User: A methionine on an exposed strand sits at the centre of this site on the prephenate dehydratase domain of Corynebacterium glutamicum prephenate dehydratase.

The target is: VVAYLGPAGTFTEEALYKFADAGVFGDGEIEQLPAKSPQEAVDAVRHGTAQFAVVAIENFVDGPVTPTFDALDQGSNVQIIAEEELDIAFSIMVRPGTSLADVKTLATHPVGYQQVKNWMATTIPDAMYLSASSNGAGAQMVAEGTADAAAAPSRAAELFGLERLVDDVADVRGARTRFVAVQA

The starting 91-residue minibinder is: SSMRELRPGVWVLRFPADLSLKEFVEAVQRVPEVRGFIQRLELEGPDPEDGRPPLAIVDMSDEADEEEAERRVRELHELLARAVEEYLRRR

The two are predicted to dock like this:
Amino acid sequence: VVAYLGPAGTFTEEALYKFADAGVFGDGEIEQLPAKSPQEAVDAVRHGTAQFAVVAIENFVDGPVTPTFDALDQGSNVQIIAEEELDIAFSIMVRPGTSLADVKTLATHPVGYQQVKNWMATTIPDAMYLSASSNGAGAQMVAEGTADAAAAPSRAAELFGLERLVDDVADVRGARTRFVAVQA
Amino acid sequence: SSMRELRPGVWVLRFPADLSLKEFVEAVQRVPEVRGFIQRLELEGPDPEDGRPPLAIVDMSDEADEEEAERRVRELHELLARAVEEYLRRR
Repeated sequence: VVAYLGPAGTFTEEALYKFADAGVFGDGEIEQLPAKSPQEAVDAVRHGTAQFAVVAIENFVDGPVTPTFDALDQGSNVQIIAEEELDIAFSIMVRPGTSLADVKTLATHPVGYQQVKNWMATTIPDAMYLSASSNGAGAQMVAEGTADAAAAPSRAAELFGLERLVDDVADVRGARTRFVAVQA
Repeated sequence: SSMRELRPGVWVLRFPADLSLKEFVEAVQRVPEVRGFIQRLELEGPDPEDGRPPLAIVDMSDEADEEEAERRVRELHELLARAVEEYLRRR
């Protein structure tokens, strides 16, 4: 069982699969346990509910992810066993059959919005930005009908049954987030 | 409803009303004047955990004429407040 900051379709989940492909979690099937915070994910390892946790430790916008360091510092029985760095790439996704002309709202996390706002101004200048709690939550909002489009990692489109219209729309090249795998 | 300057040139408009984000977006979309603010406007839904109302955040920090910017935001606030009230009346 691998705990990670959810929901499904986030860059944290992408990092989880990258760790799995590298053999960090060993052989066999991976069972994912979505957590609501870095503390909850790390505590799942401390309490034996999960064997591993995947959490972000640094991103290019805010630097160190303070909640993760706080979670790791709260006790002595977890350790970092691997790290991976992801390039942060955003795709624009919609419910199947939606054209860009039909997009009146776009949902994403405020950090993601800063990466795509110039593309929006050029391509869908009349669309309103709706803030979401995560990029994956933005994709979920599209699937549920609350928003017309989302900017999120491309994996979110597969997980929520959405159609990707445009890939790699971010303004800042080389944006990266570093993730770590943690065990007891 | 209220209008407060969060920091120089950035305004938060609060709309205490029983609206979901989808309903708030629908109400806002009925105000044609919103088009002039699209690239500086962020909408947030209510926060169920703390009861925070729907918000509109308007970033006018790149406007040289601060008095005109504030006047434009006040006008938008009044139009959005009216639109929210009309939405609730017809829901």

How do they meet?

Advisor: All structures and binding changes here are computed, not measured, and reflect how a prediction model judges each variant's interface. That methionine, target M128, touches binder V28, Q29 and L43, and the binder's third strand pairs with the target's strand. Residues numbered above 100 are the target's, and the rest are the binder's. Each variant is built on and compared with the reference, the best design so far.

User: Q29 in helix 1 touches M128, loop residue Q39 touches A121, and L43 lies against M128 and L130, with backbone hydrogen bonds to Y129 and S131. How would Q29->L + Q39->L + L43->Y change engagement with the target?

Advisor: It weakens predicted engagement, so the start remains the reference. The binder is no longer placed with confidence. Tyrosine may be too bulky where the strands pair, but the three mutations cannot be judged separately.

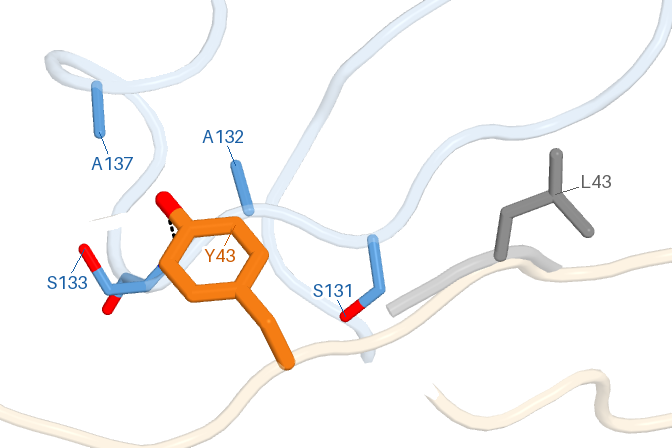
L43->Y is shown near S131, A132, S133 and A137, with the old binder laid onto the new pose, the old side chain gray, the new one orange and target residues blue. Each close-up shows one of several predicted models, with close polar atoms joined by dashes; some don't hold up in repeat predictions, and the text doesn't count them.

User: E42, on the pairing strand, touches Y129 and hydrogen-bonds to S131. Does E42->Y weaken the interaction?

Advisor: Yes, the predicted interaction weakens, and the mutation is dropped. No reliable pose emerges. A large ring probably cannot reproduce glutamate's polar fit against S131.

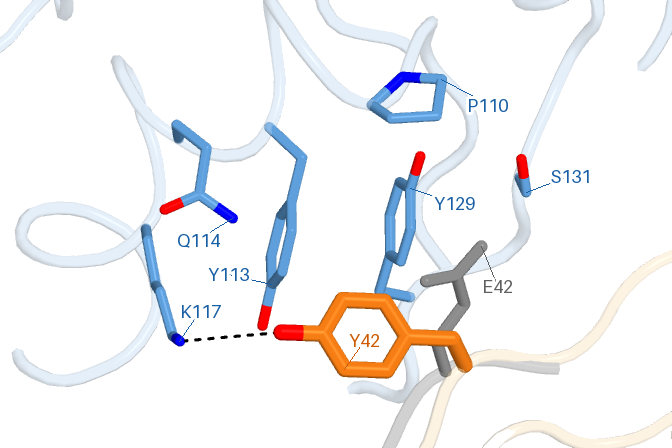
E42->Y is shown with target P110, Y113, Y129 and S131.

User: L21 in helix 1 rests on T146, while E42 and L43 line the target's strand. Could L21->F + E42->N + L43->F boost binding?

Advisor: No, it is expected to reduce binding, so the reference stands. The binder's placement is uncertain. Shortening residue 42 or enlarging residue 43 could disturb the strand pairing, though neither is isolated here.

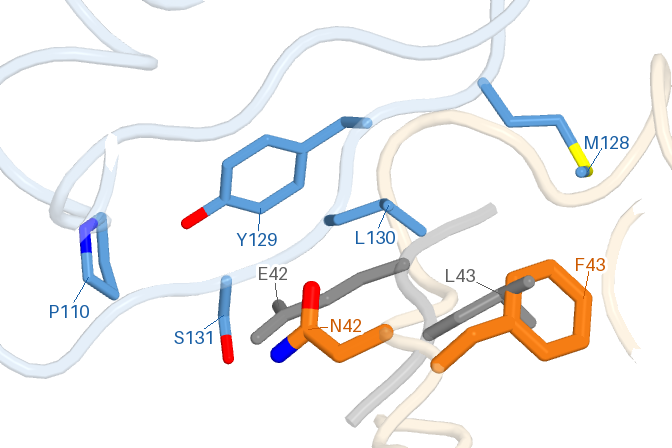
L43->F + E42->N is shown beside target M128, Y129, L130 and S131.

User: V25 in helix 1 contacts L130, and loop residues I38 and Q39 contact D126 and A121 respectively. Up, down or flat: how does V25->F + I38->M + Q39->M affect binding?

Advisor: Down, by prediction, and none is kept. There is no trustworthy pose to read contacts from. One possibility is that phenylalanine crowds the space between helix 1 and L130.

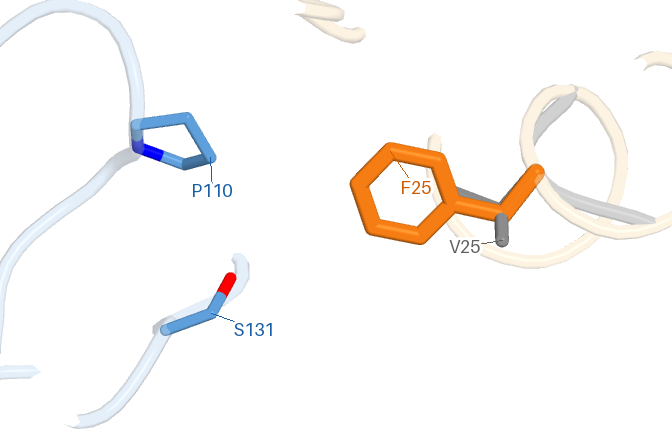
V25->F is shown near target P110 and S131, with the old binder laid onto the new pose.

User: Q29 leans on M128. Does Q29->R alone reduce the binder's affinity?

Advisor: Yes, it reduces predicted affinity, so Q29 stays. The model cannot dock this variant confidently. A long, positive side chain may be unwelcome beside M128, with the target's K104 nearby.

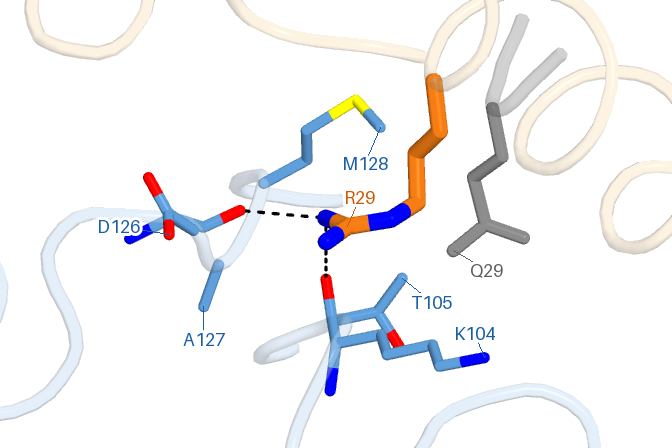
Q29->R is shown with target K104, T105, D126 and M128.

User: L21 touches T146, I38 touches D126, and strand residue E44 grazes S131. How would L21->M + I38->L + E44->Q change engagement?

Advisor: It strengthens modelled engagement, and this variant becomes the reference. M21 reaches L130 and M141 as well as T146, L38 adds M128 to its D126 contact, and Q44 still only grazes S131. Flexible methionine and leucine, which branches farther from the backbone than isoleucine, plausibly cover more hydrophobic surface, but the credit belongs to the set.

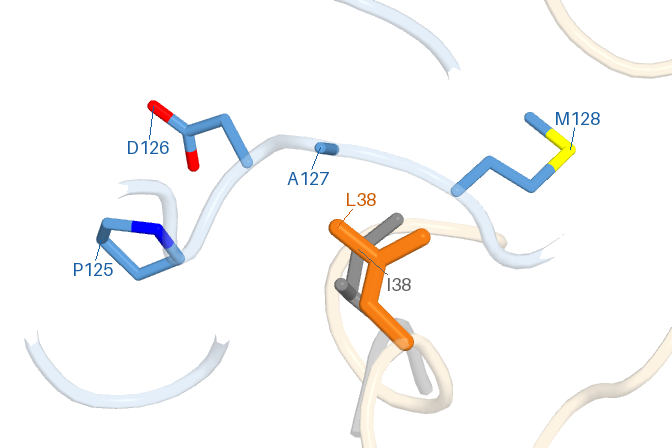
I38->L is shown against target P125, D126, A127 and M128.

User: E78 in helix 3 has no lasting contact with the target. Does E78->R weaken the interaction?

Advisor: No, the predicted interaction is essentially unaffected, and E78 stays. R78 is also out of contact, although binder R35 now packs against D126. The charge reversal is probably too remote to matter.

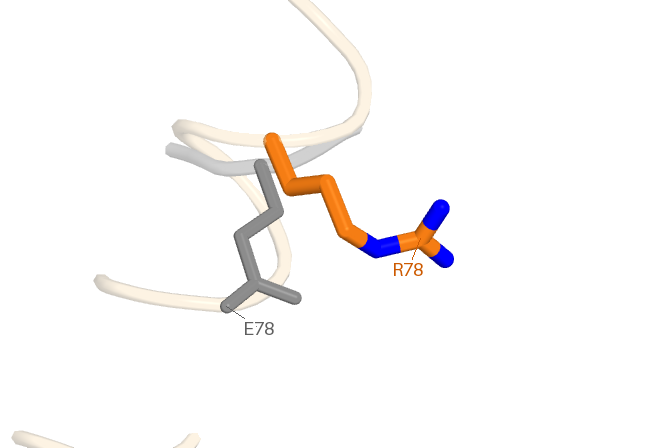
E78->R is shown with no target residue close enough to draw.

User: L38 now sits against D126 and M128. Could L38->M boost binding?

Advisor: No, computed binding stays about level, so leucine remains. M38 touches the same pair, and Q39 gains a hydrogen bond to the backbone of P125 without evident benefit. These two similarly sized hydrophobic side chains seem interchangeable here.

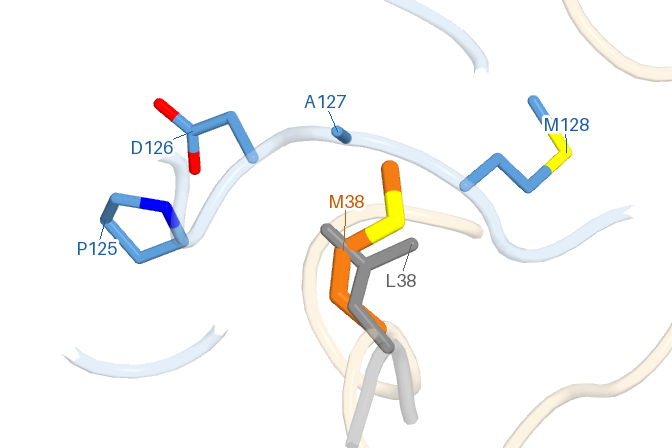
L38->M is shown against target P125, D126, A127 and M128.

User: Loop residue R40 makes no consistent target contact. Up, down or flat: how does R40->H affect binding?

Advisor: Up slightly in the prediction, and H40 joins the reference. Histidine has no consistent partner on the target either, so the contacts do not explain the gain.

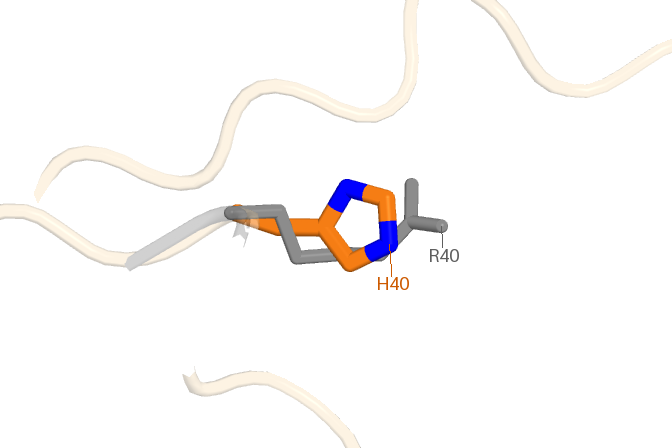
R40->H is shown with no target residue within drawing range.

User: R35 in helix 2 forms a salt bridge with D126, and L38 touches D126 and M128. Does R35->E + L38->F reduce affinity?

Advisor: Yes, it reduces predicted affinity, and both are dropped. E35 loses steady contact, while F38 keeps leucine's partners. New contacts from K22 to T146 and V34 to M128 do not compensate. Glutamate may be repelled by the acidic D126, though the bulkier ring could also contribute.

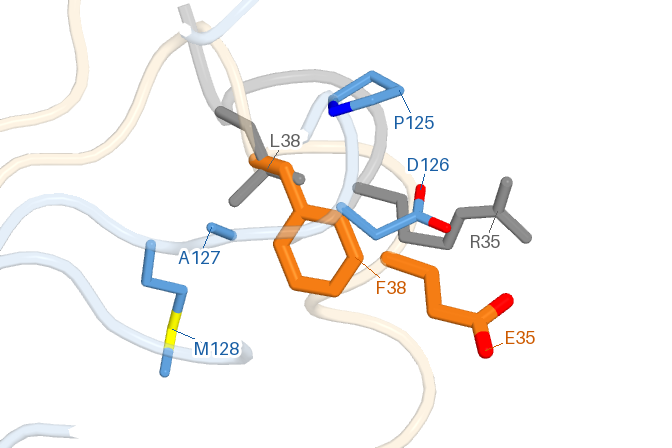
L38->F + R35->E is shown with target P125, D126, A127 and M128.

User: V25 rests on L130, and L55 in strand 4 has no stable target contact. How would V25->T + L55->Q change engagement?

Advisor: It strengthens predicted engagement, and both enter the reference. T25 still rests on L130, Q55 stays off the interface, and L43 loses a backbone hydrogen bond to S131 in this comparison. Threonine preserves valine's small, branched shape, but these contacts leave the improvement unexplained.

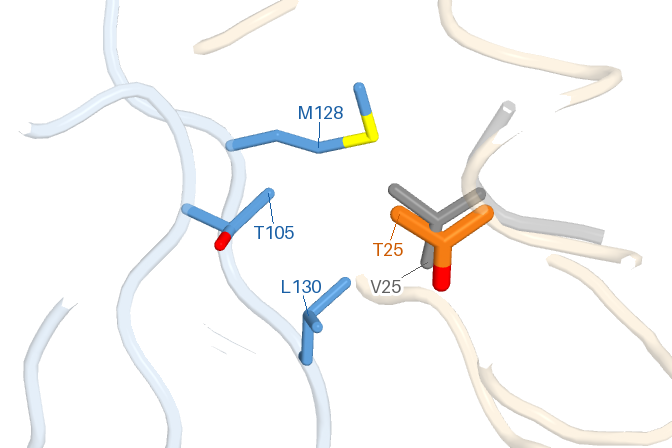
V25->T is shown with target T105, M128 and L130.

User: M21 nestles among L130, M141 and T146. Does M21->F weaken the interaction?

Advisor: No, the modelled interaction is essentially unchanged, and M21 is retained. F21 meets the same residues, suggesting that this patch accepts either a flexible or an aromatic hydrophobic side chain.

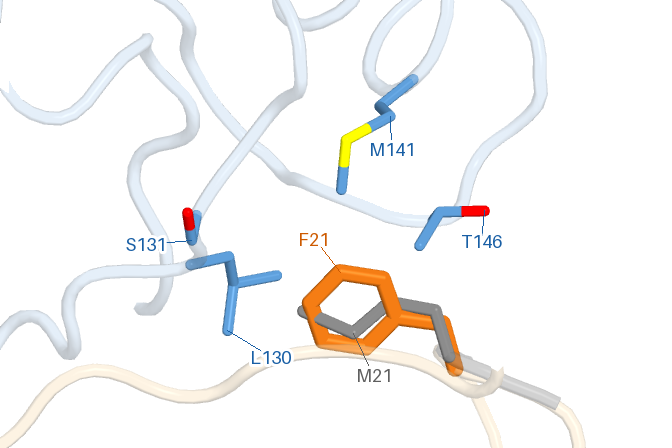
M21->F is shown among target L130, S131, M141 and T146.

User: E42 lies against Y129 and S131, hydrogen-bonding to the latter. Could E42->Q boost binding?

Advisor: No, it is predicted to reduce binding slightly, so E42 stays. Q42 keeps the Y129 contact and the hydrogen bond but no longer packs against S131. Since the shapes are so alike, the negative charge may offer a small advantage.

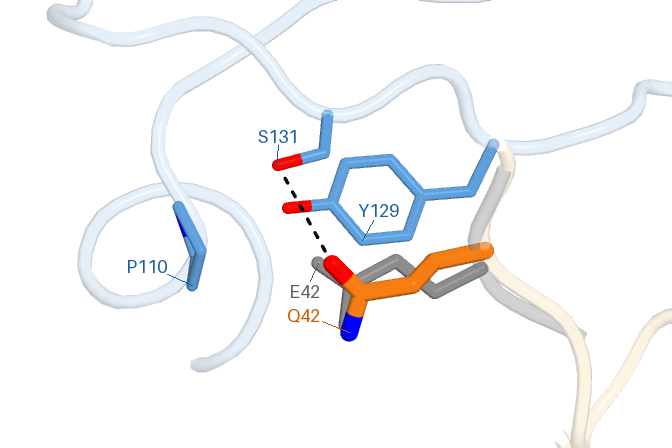
E42->Q is shown with target P110, Y129 and S131.

User: R35 pairs its charge with D126, and Q44 just brushes S131. Up, down or flat: how does R35->Y + Q44->S affect binding?

Advisor: Flat, as computed, and the reference holds. Y35 trades the salt bridge for contact with M128, and S44 still brushes S131. V34 gains contact with M128 and Q39 a backbone hydrogen bond with K117, while L41 and L43 both lose M128. Gains and losses may cancel, so the salt bridge appears replaceable.

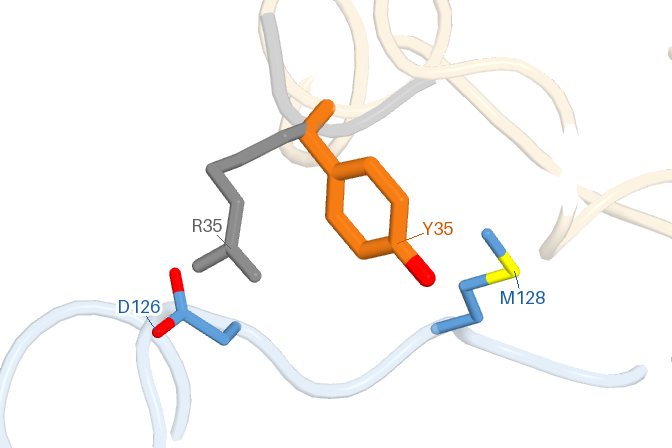
R35->Y is shown beside target D126 and M128.

User: L41, on the pairing strand, presses against M128. Does L41->V reduce affinity?

Advisor: Yes, it reduces predicted affinity, so L41 stays. V41 only skims M128 and Y129, and Q29 loses its M128 contact, although L38 picks up A127. Valine is probably too short to fill the space around the methionine.

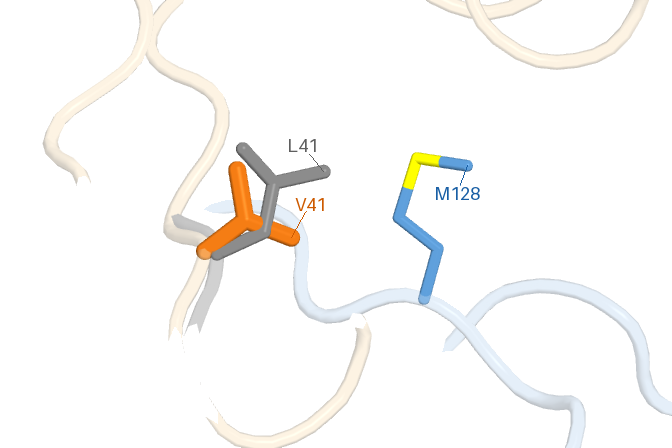
L41->V is shown beside target M128.

User: Which design ranks best overall?

Advisor: The reference carrying L21->M + V25->T + I38->L + R40->H + E44->Q + L55->Q, whose predicted binding is far better than the start's and whose interface is modelled with confidence.

Its sequence is: SSMRELRPGVWVLRFPADLSMKEFTEAVQRVPEVRGFLQHLELQGPDPEDGRPPQAIVDMSDEADEEEAERRVRELHELLARAVEEYLRRR

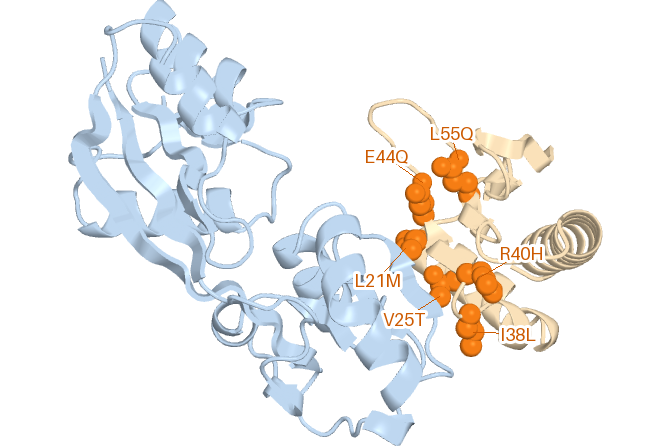
The whole final complex is shown with the target pale blue, the binder pale orange and side chains that differ from the start as orange spheres.

User: What does this target want from a binder?

Advisor: The predictions favor a paired strand with close packing around target M128 and L130. In the final model, binder L43 makes backbone hydrogen bonds with both Y129 and S131, and joins V28, Q29, L38 and L41 around M128. Position 41 favors leucine over valine, while 38 accepts leucine or methionine. Methionine or phenylalanine at 21 covers L130, M141 and T146, and a small residue such as threonine suits 25.

Among the polar positions, 42 favors glutamate facing S131, with glutamine slightly behind. Arginine at 35 complements D126, although tyrosine is tolerated alongside S44.

The predictions argue against tyrosine at 42, arginine at 29 and valine at 41. Aromatic rings at 25, 38 or 43 and glutamate at 35 also deserve caution, though they appear only in combined variants, where the cause of the loss is uncertain.